Client: My target is a bacterial ABC transporter ATP-binding protein: MSPHTSVLTLDEVSIEFGGITALDGVTFDVRAGQICGLIGPNGAGKTTLFNCITRIYQPSGGRITWKGDDLLKVRPHALASAGIARTFQNLALFGGMTVFENTMAGGSSVKGGKRQMRDRAWALIERLELVDVADHHAAGLPFGTLKRVELARALMSEPQLLLLDEPAGGLTHSEVKELGDLIVSLRDEFGFAALLVEHHMGLVLGISDHVVALDFGHKIFEGTPAEVKDNPAVVAAYLGRAA

My starting nanobody, numbered sequentially along its chain, is: QVQLQESGGGLVQAGGSLRLSCAASGRTIIFYIMGWYRQAPGKEREFVATILSRGSADYADSVKGRFTISRDNAKNTVYLQMNSLKPEDTAVYYCAALSIFVPIESFRNPANIAYWGQGTQVTVSS

The predicted pose of the binder on its target:
């Protein structure tokens, strides 16, 4: 896929809940291999947008296109088969399963024999520096380690789009930097596009190629991290002021 | 993308041994199914052996028991130890790579191979 090719397109995406508009005509795209950050204050519509993309919510209007096809016809259970993986929201690792077993669960929709699936899981476990804990139960592991397990599980399906839902949550500044560097290196290795939702700008500005800013269900700006960081509408949205 | 360079070919008497090496560059081979193909004069490329990232291997029936494939992921290198060589093993041997996210059965079809080496000549005299 050409790095200039749009792989995910939102076109005038709108949704209402009980007469309250949660998204109002949101338009943007994510290109092949691009890390796209989606930012905005709490209540700006970021989670609602992710829920539309993951097919939890049906938009009231607009279109979502994934690799040329209508994503709104895809059921949530078919997302992995379509090449879309989501992680970090609900650190829904199976606490009573080992790191290895949690990783293997990410490959449930992928074709191949058990021998090959175990081989993939071990390759990812080695890459994510999880070998020493592979036989440990996920319950009780450090939060930063659990983030790496989530990535291992997500990558088992070889996604073409990785949805990163507030991955920095619960991490120190140094852990956030380490996670950011890891995400970039994995993108360079695997070639996936990513849509990264964050409330705080630190990770997004550090690793995104492109940033989309939402406020009150609207796209208020998009551009490079540098352009977005100092944009008056973006700054005003985070300060809670109208400009 | 992976670049593959074979070495270790040459002339050897029937019953002899050779060890081929395939040095990979550009990317680590940990995420690739690695293997060997060969092409005798006037014939199509044929599967010889394949190896998964953790060392599990499969062989063509014609070489099973005589050839051993191995890999050293730290050195980014794949090997083919060829013992009890026969004149019919004479061919150009090619290193090949395919993503580990593709079913391993796909390695058996040369059209599915993502990356090829330049080849190294093995000649077994009678």
């Amino acid at each position: 896929m050409s790095p200039h090719t749009s792989v995910l397109t939102l076109d005038e995406v709108s949704i209402e809940f009980g007469g309250i508009t949660a998204l109002d005509g949101v338009t943007f795209d994510v290109r092949a291999g691009q890390i796209c950050g989606l930012i905005g204050p709490n209540g700006a519509g970021k989670t609602t947008l992710f829920n539309c993309i993951t097919r939890i919510y049906q938009p009231s209007g607009g279109r979502i296109t994934w690799k040329g096809d209508d994503l709104l016809k895809v059921r949530p259970h078919a997302l992995a088969s379509a090449g879309i993986a989501r992680t970090f929201q609900n650190l829904a690792l199976f606490g009573g399963m080992t790191v290895f077993e949690n990783t293997m669960a990410g490959g449930s929709s992928v074709k191949g024999g058990k021998r090959q699936m175990r081989d993939r899981a071990w390759a990812l476990i080695e890459r994510l520096e999880l070998v020493d804990v592979a036989d440990h139960h996920a319950a009780g592991l450090p939060f930063g380690t659990l983030k790496r397990v989530e990535l291992a599980r997500a990558l088992m399906s070889e996604p073409q789009l990785l949805l990163l839902d507030e991955p920095a949550g619960g991490l120190t500044h140094s852990e956030v930097k380490e996670l950011g560097d890891l995400i970039v290196s994995l993108r360079d290795e695997f070639g996936f596009a990513a849509l990264l939702v964050e409330h705080h700008m630190g990770l997004v500005l550090g690793i995104s190629d492109h940033v989309v800013a939402l406020d009150f269900g609207h796209k208020i700006f998009e551009g490079t991290p540098a352009e977005v960081k100092d944009n008056p509408a973006v700054v005003a949205a985070y300060l809670g002021r109208a400009a | 993308q992976v670049q593959l360079q074979e070495s270790g070919g040459g002339l050897v008497q029937a019953g002899g041994s050779l060890r081929l090496s395939c040095a990979a560059s550009g990317r680590t081979i940990i995420f690739y199914i690695m293997g060997w193909y060969r092409q005798a004069p006037g014939k199509e490329r044929e599967f010889v052996a394949t190896i998964l990232s953790r060392g599990s291997a499969d062989y063509a029936d014609s070489v099973k028991g005589r050839f051993t494939i191995s890999r050293d992921n730290a050195k980014n290198t794949v090997y083919l130890q060829m013992n009890s060589l026969k004149p019919e093993d004479t061919a150009v041997y090619y290193c090949a790579a395919l993503s580990i996210f593709v079913p391993i059965e796909s390695f058996r079809n040369p059209a599915n191979i993502a990356y090829w080496g330049q080849g190294t000549q093995v000649t077994v005299s009678s």

Where does it sit?

Consultant: On a mostly helical patch, including target residues from R115 to R127, loop residue E158, and D188 to F190. Every structure and outcome here is computed, not measured.

Client: Does P103I in CDR3 make it a better binder?

Consultant: No, it is predicted to be about the same. The proline only grazes target Q116 and R120. Isoleucine reaches target K111, but binder I104 stops packing against Q116, perhaps an even trade. The starting design remains the parent, our best so far.

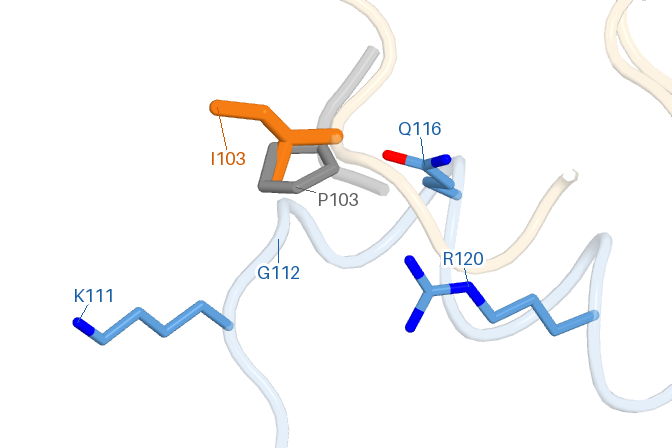
P103I beside target K111, G112, Q116 and R120, with the old side chain gray, the new orange and the target blue. Throughout, dashed lines are the polar contacts of just the one model drawn; some don't hold up in repeat predictions, and the text doesn't count them.

Client: What is the expected effect of F31G in CDR1?

Consultant: It is expected to diminish binding greatly. The ring lies against target A123, L124, R127 and F190, whereas with glycine the binder cannot be placed reliably. That largely nonpolar surface probably needs covering.

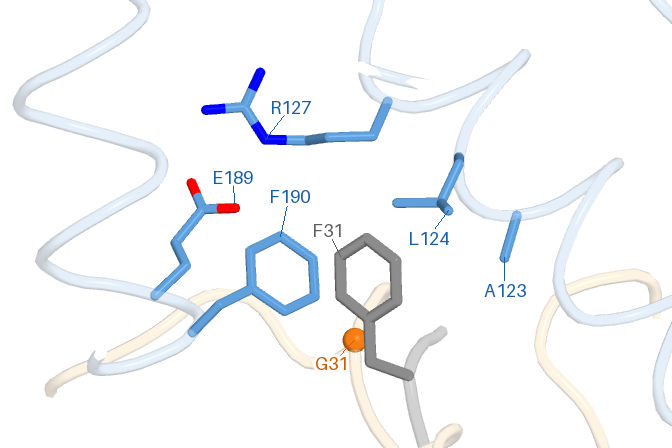
F31G with target A123, L124, R127 and F190.

Client: Would F31L be a gain or a loss?

Consultant: A predicted gain, and it becomes the parent. Leucine keeps the ring's contacts except target L124. Binder N73 gains a hydrogen bond to target E126, while binder F101 loses its backbone bond to target R120. A smaller hydrophobic side chain seems sufficient, though the source of the gain is unclear.

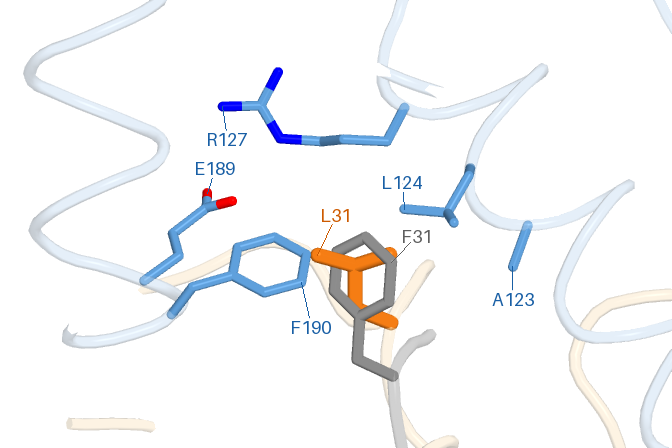
F31L with target A123, L124, R127 and F190.

Client: What consequence does I30L, next door, have?

Consultant: Predicted binding becomes stronger, so this mutation is kept too. Both isomers touch target A123, E126 and R127, and hydrogen bonds from binder R27 to the target's E189 backbone and from binder N73 to E126 disappear. Leucine's shape may fit better, but the contacts don't explain the improvement.

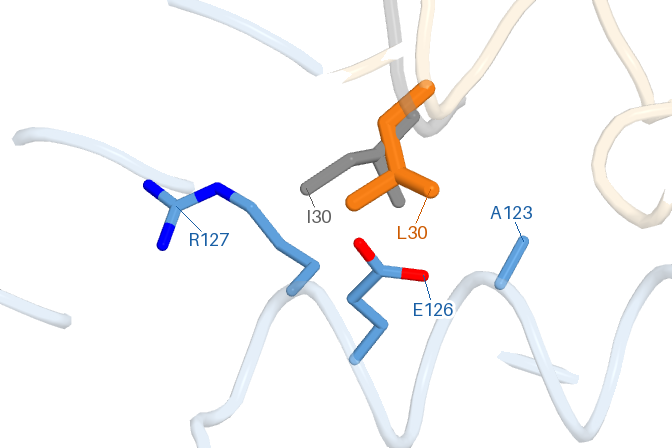
I30L with target A123, E126 and R127.

Client: Tell me whether I100A in CDR3 affects binding.

Consultant: It seems to: modelled binding weakens sharply. Isoleucine rests against target R120 while its backbone hydrogen-bonds to Q116 and R120. Alanine merely brushes target E158. The binder shifts, bringing its T28 onto target E189 and F190 while its R27, L30 and L31 lose contacts. The larger side chain may hold the loop in register.

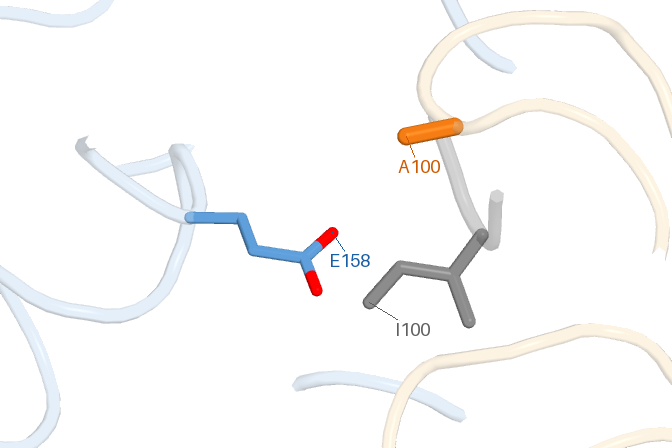
I100A near target E158, with the old binder laid onto the new pose.

Client: Does L52R in CDR2 make a better binder?

Consultant: No, a far worse one by prediction. Leucine lies across target R115, Q116 and D119, and arginine yields no trustworthy pose. Its length, or a positive charge beside R115, may be responsible.

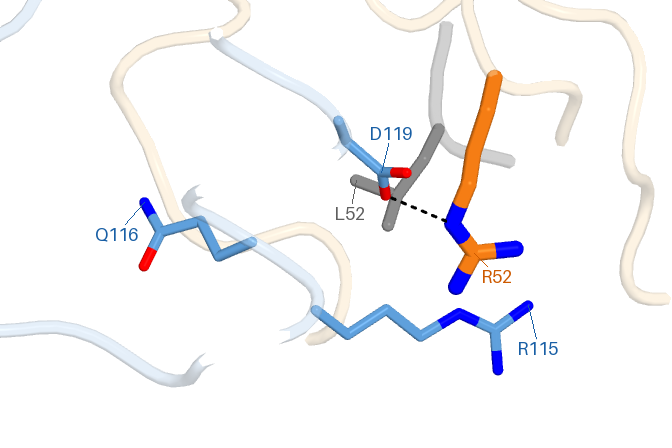
L52R with target R115, Q116 and D119.

Client: What effect should I expect from L30V?

Consultant: Essentially none on predicted binding, so the parent keeps leucine. Valine meets the same target residues, A123, E126 and R127, suggesting that a shorter aliphatic side chain can cover this spot.

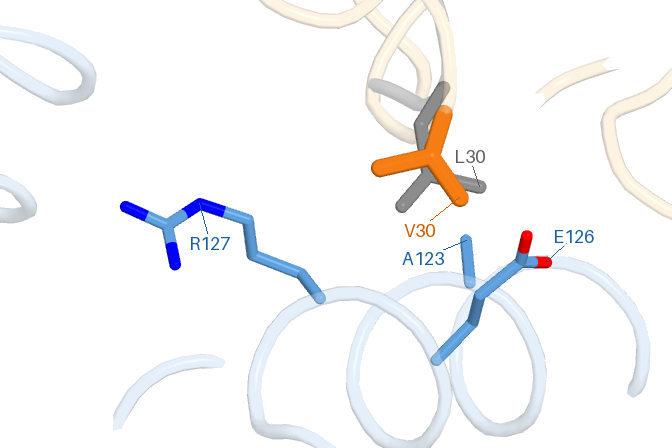
L30V with target A123, E126 and R127.

Client: Would R54Q in CDR2 be a gain or a loss?

Consultant: A computed gain, and it joins the parent. Glutamine retains the backbone hydrogen bond to target D119 and the packing against D119 and W122, and adds a hydrogen bond to E126. Arginine forms a salt bridge with E126 in the starting design but not in this round's parent, so the shorter, neutral amide may engage that carboxylate more readily.

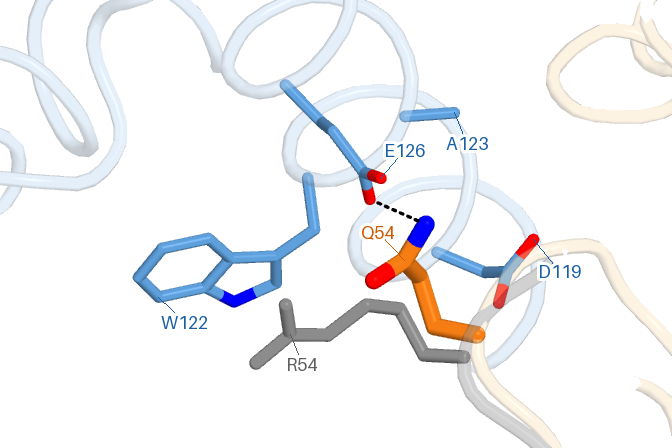
R54Q with target D119, W122, A123 and E126.

Client: What does I100Q do to binding?

Consultant: Predicted binding becomes much weaker. Glutamine keeps the backbone bond to target R120 and both touches and hydrogen-bonds to E158, but gives up the Q116 bond and the R120 packing. Binder T28 again meets target E189 and F190 as binder R27 and L30 lose contacts. New polar bonds apparently cannot replace isoleucine's hydrophobic bulk.

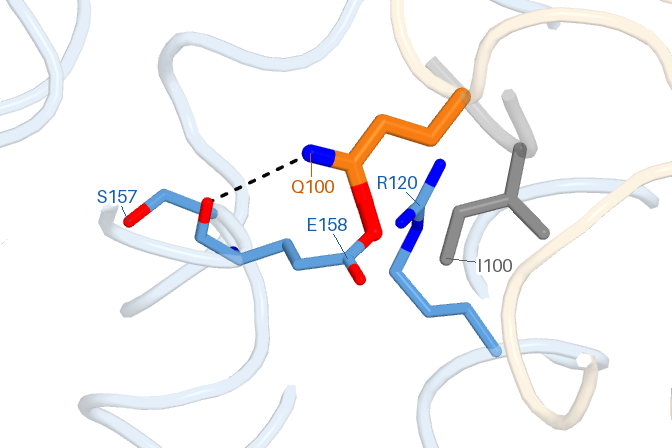
I100Q near target R120, S157 and E158, with the old binder laid onto the new pose.

Client: Tell me whether S53G in CDR2 matters.

Consultant: It seems to: computed binding weakens greatly. The backbone bond to target D119 survives, but neighbouring binder Q54 loses its hydrogen bond to target E126. Glycine may loosen the loop, although the contact change looks small for such a drop.

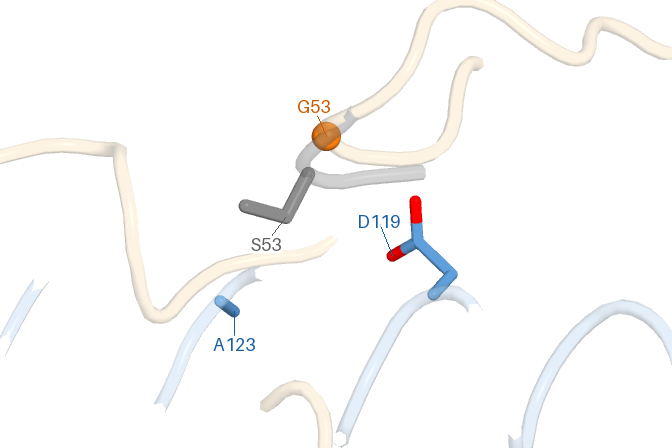
S53G with target D119 and A123.

Client: Does L31G improve the binder?

Consultant: No, it is predicted to be far worse. Leucine's packing against target A123 and F190 vanishes, with nothing stable replacing it. Binder L30 also loses its packing against target A123, and binder I100 against target R120, so this side chain may support the wider interface.

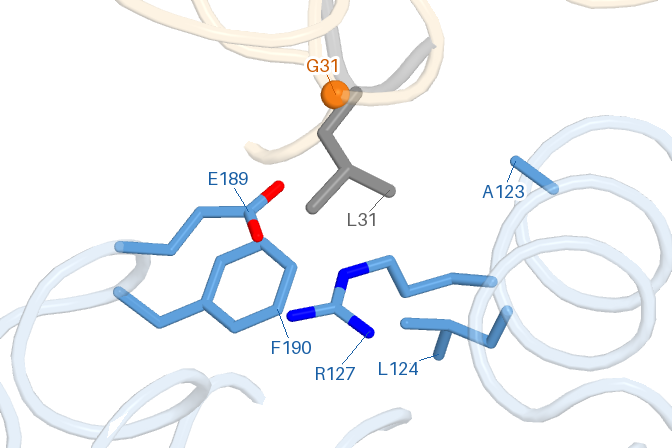
L31G with target A123, L124, R127 and F190.

Client: What is the expected effect of L30Y?

Consultant: It is expected to diminish binding. Tyrosine keeps target R127 but leaves A123 and E126 to pack against and hydrogen-bond with E189. Binder L31 and Q54 gain contacts with target E189 and A123 respectively, without making up the difference. The ring is probably too large for leucine's spot.

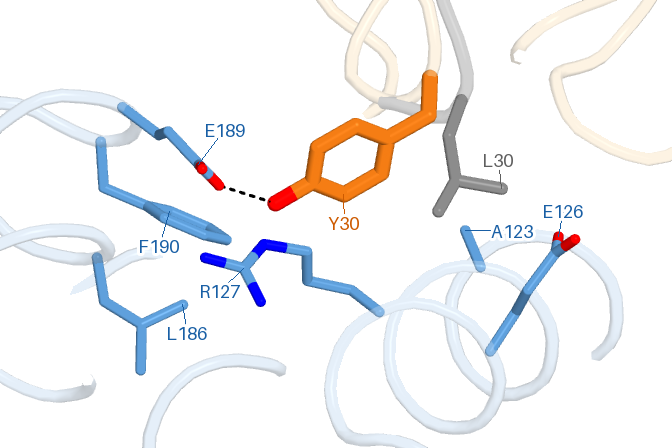
L30Y with target A123, E126, R127 and E189.

Client: Would L31F, restoring the original residue, be a gain or a loss?

Consultant: Neither one, by prediction, so leucine stays. The ring adds target L124 and R127 to A123 and F190, and binder F101 regains its backbone bond to target R120. Leucine's earlier advantage may depend on its surroundings, since binder positions 30 and 54 now differ.

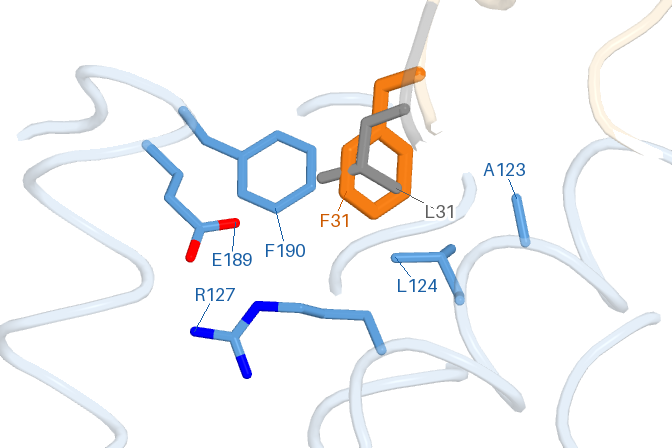
L31F with target A123, L124, R127 and F190.

Client: What consequence does I33Q in CDR1 have?

Consultant: Modelled binding becomes much weaker. Isoleucine only skims target Q116, yet with glutamine, which makes no lasting contact, the binder sits differently. Direct contacts don't explain this; isoleucine may brace the binder's own loops.

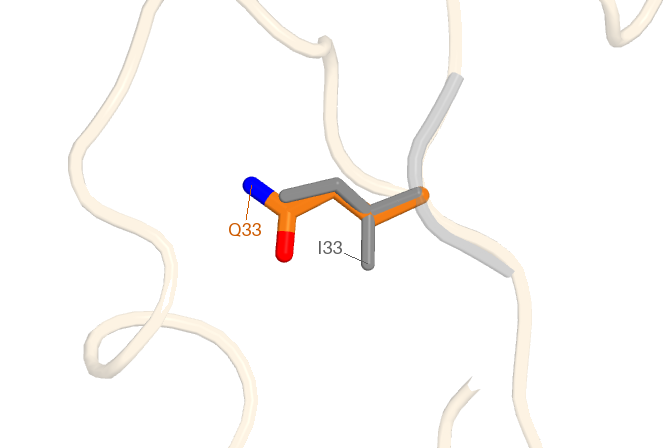
I33Q, with the old binder laid onto the new pose and no target residue close enough to draw.

Client: Tell me whether L52P affects binding.

Consultant: It seems to: predicted binding falls steeply. The packing against target R115, Q116 and D119 is gone and the pose changes. Proline may distort CDR2 and, like arginine, seems unable to supply leucine's fit.

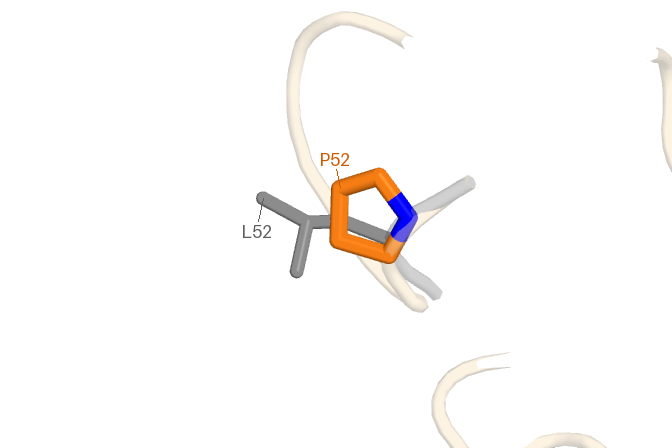
L52P, with the old binder laid onto the new pose and no target residue close enough to draw.

Client: Which design is best overall?

Consultant: The one carrying I30L, F31L and R54Q, with a confidently modelled interface and far better predicted binding than the start: QVQLQESGGGLVQAGGSLRLSCAASGRTILLYIMGWYRQAPGKEREFVATILSQGSADYADSVKGRFTISRDNAKNTVYLQMNSLKPEDTAVYYCAALSIFVPIESFRNPANIAYWGQGTQVTVSS

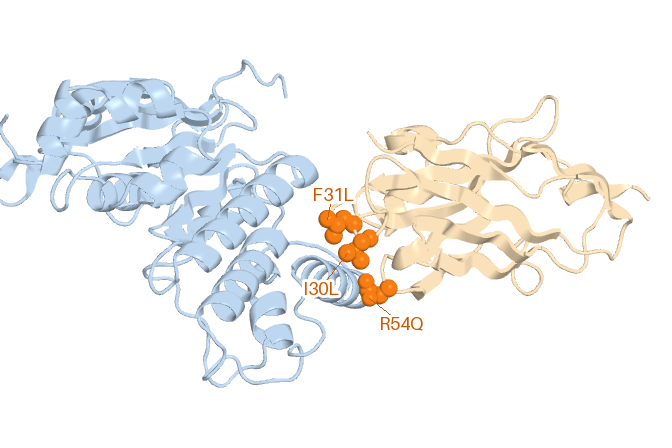
The final complex, with the target pale blue, the binder pale orange and side chains that differ from the start as orange spheres.

Client: What does this target want from a binder?

Consultant: The predictions favor hydrophobic CDR1 side chains over target A123, R127 and F190: leucine or valine at binder position 30, and leucine or, depending on context, phenylalanine at 31. In CDR2 they favor L52, S53 and Q54 around target D119, with the glutamine reaching E126. In CDR3 they favor I100 against target R120.

Binder S56 and D58 also hold target R115, while binder R27 meets target D188 and E189. Binder F101 covers target R120, E158 and F190, and the backbones of binder V102 and I104 bond to target Q116, though no round tests these positions.

The predictions disfavor glycine at binder 31 or 53, tyrosine at 30, glutamine at 33, arginine or proline at 52, and alanine or glutamine at 100. Above all, they favor preserving well-fitted hydrophobic packing over trading it for new hydrogen bonds.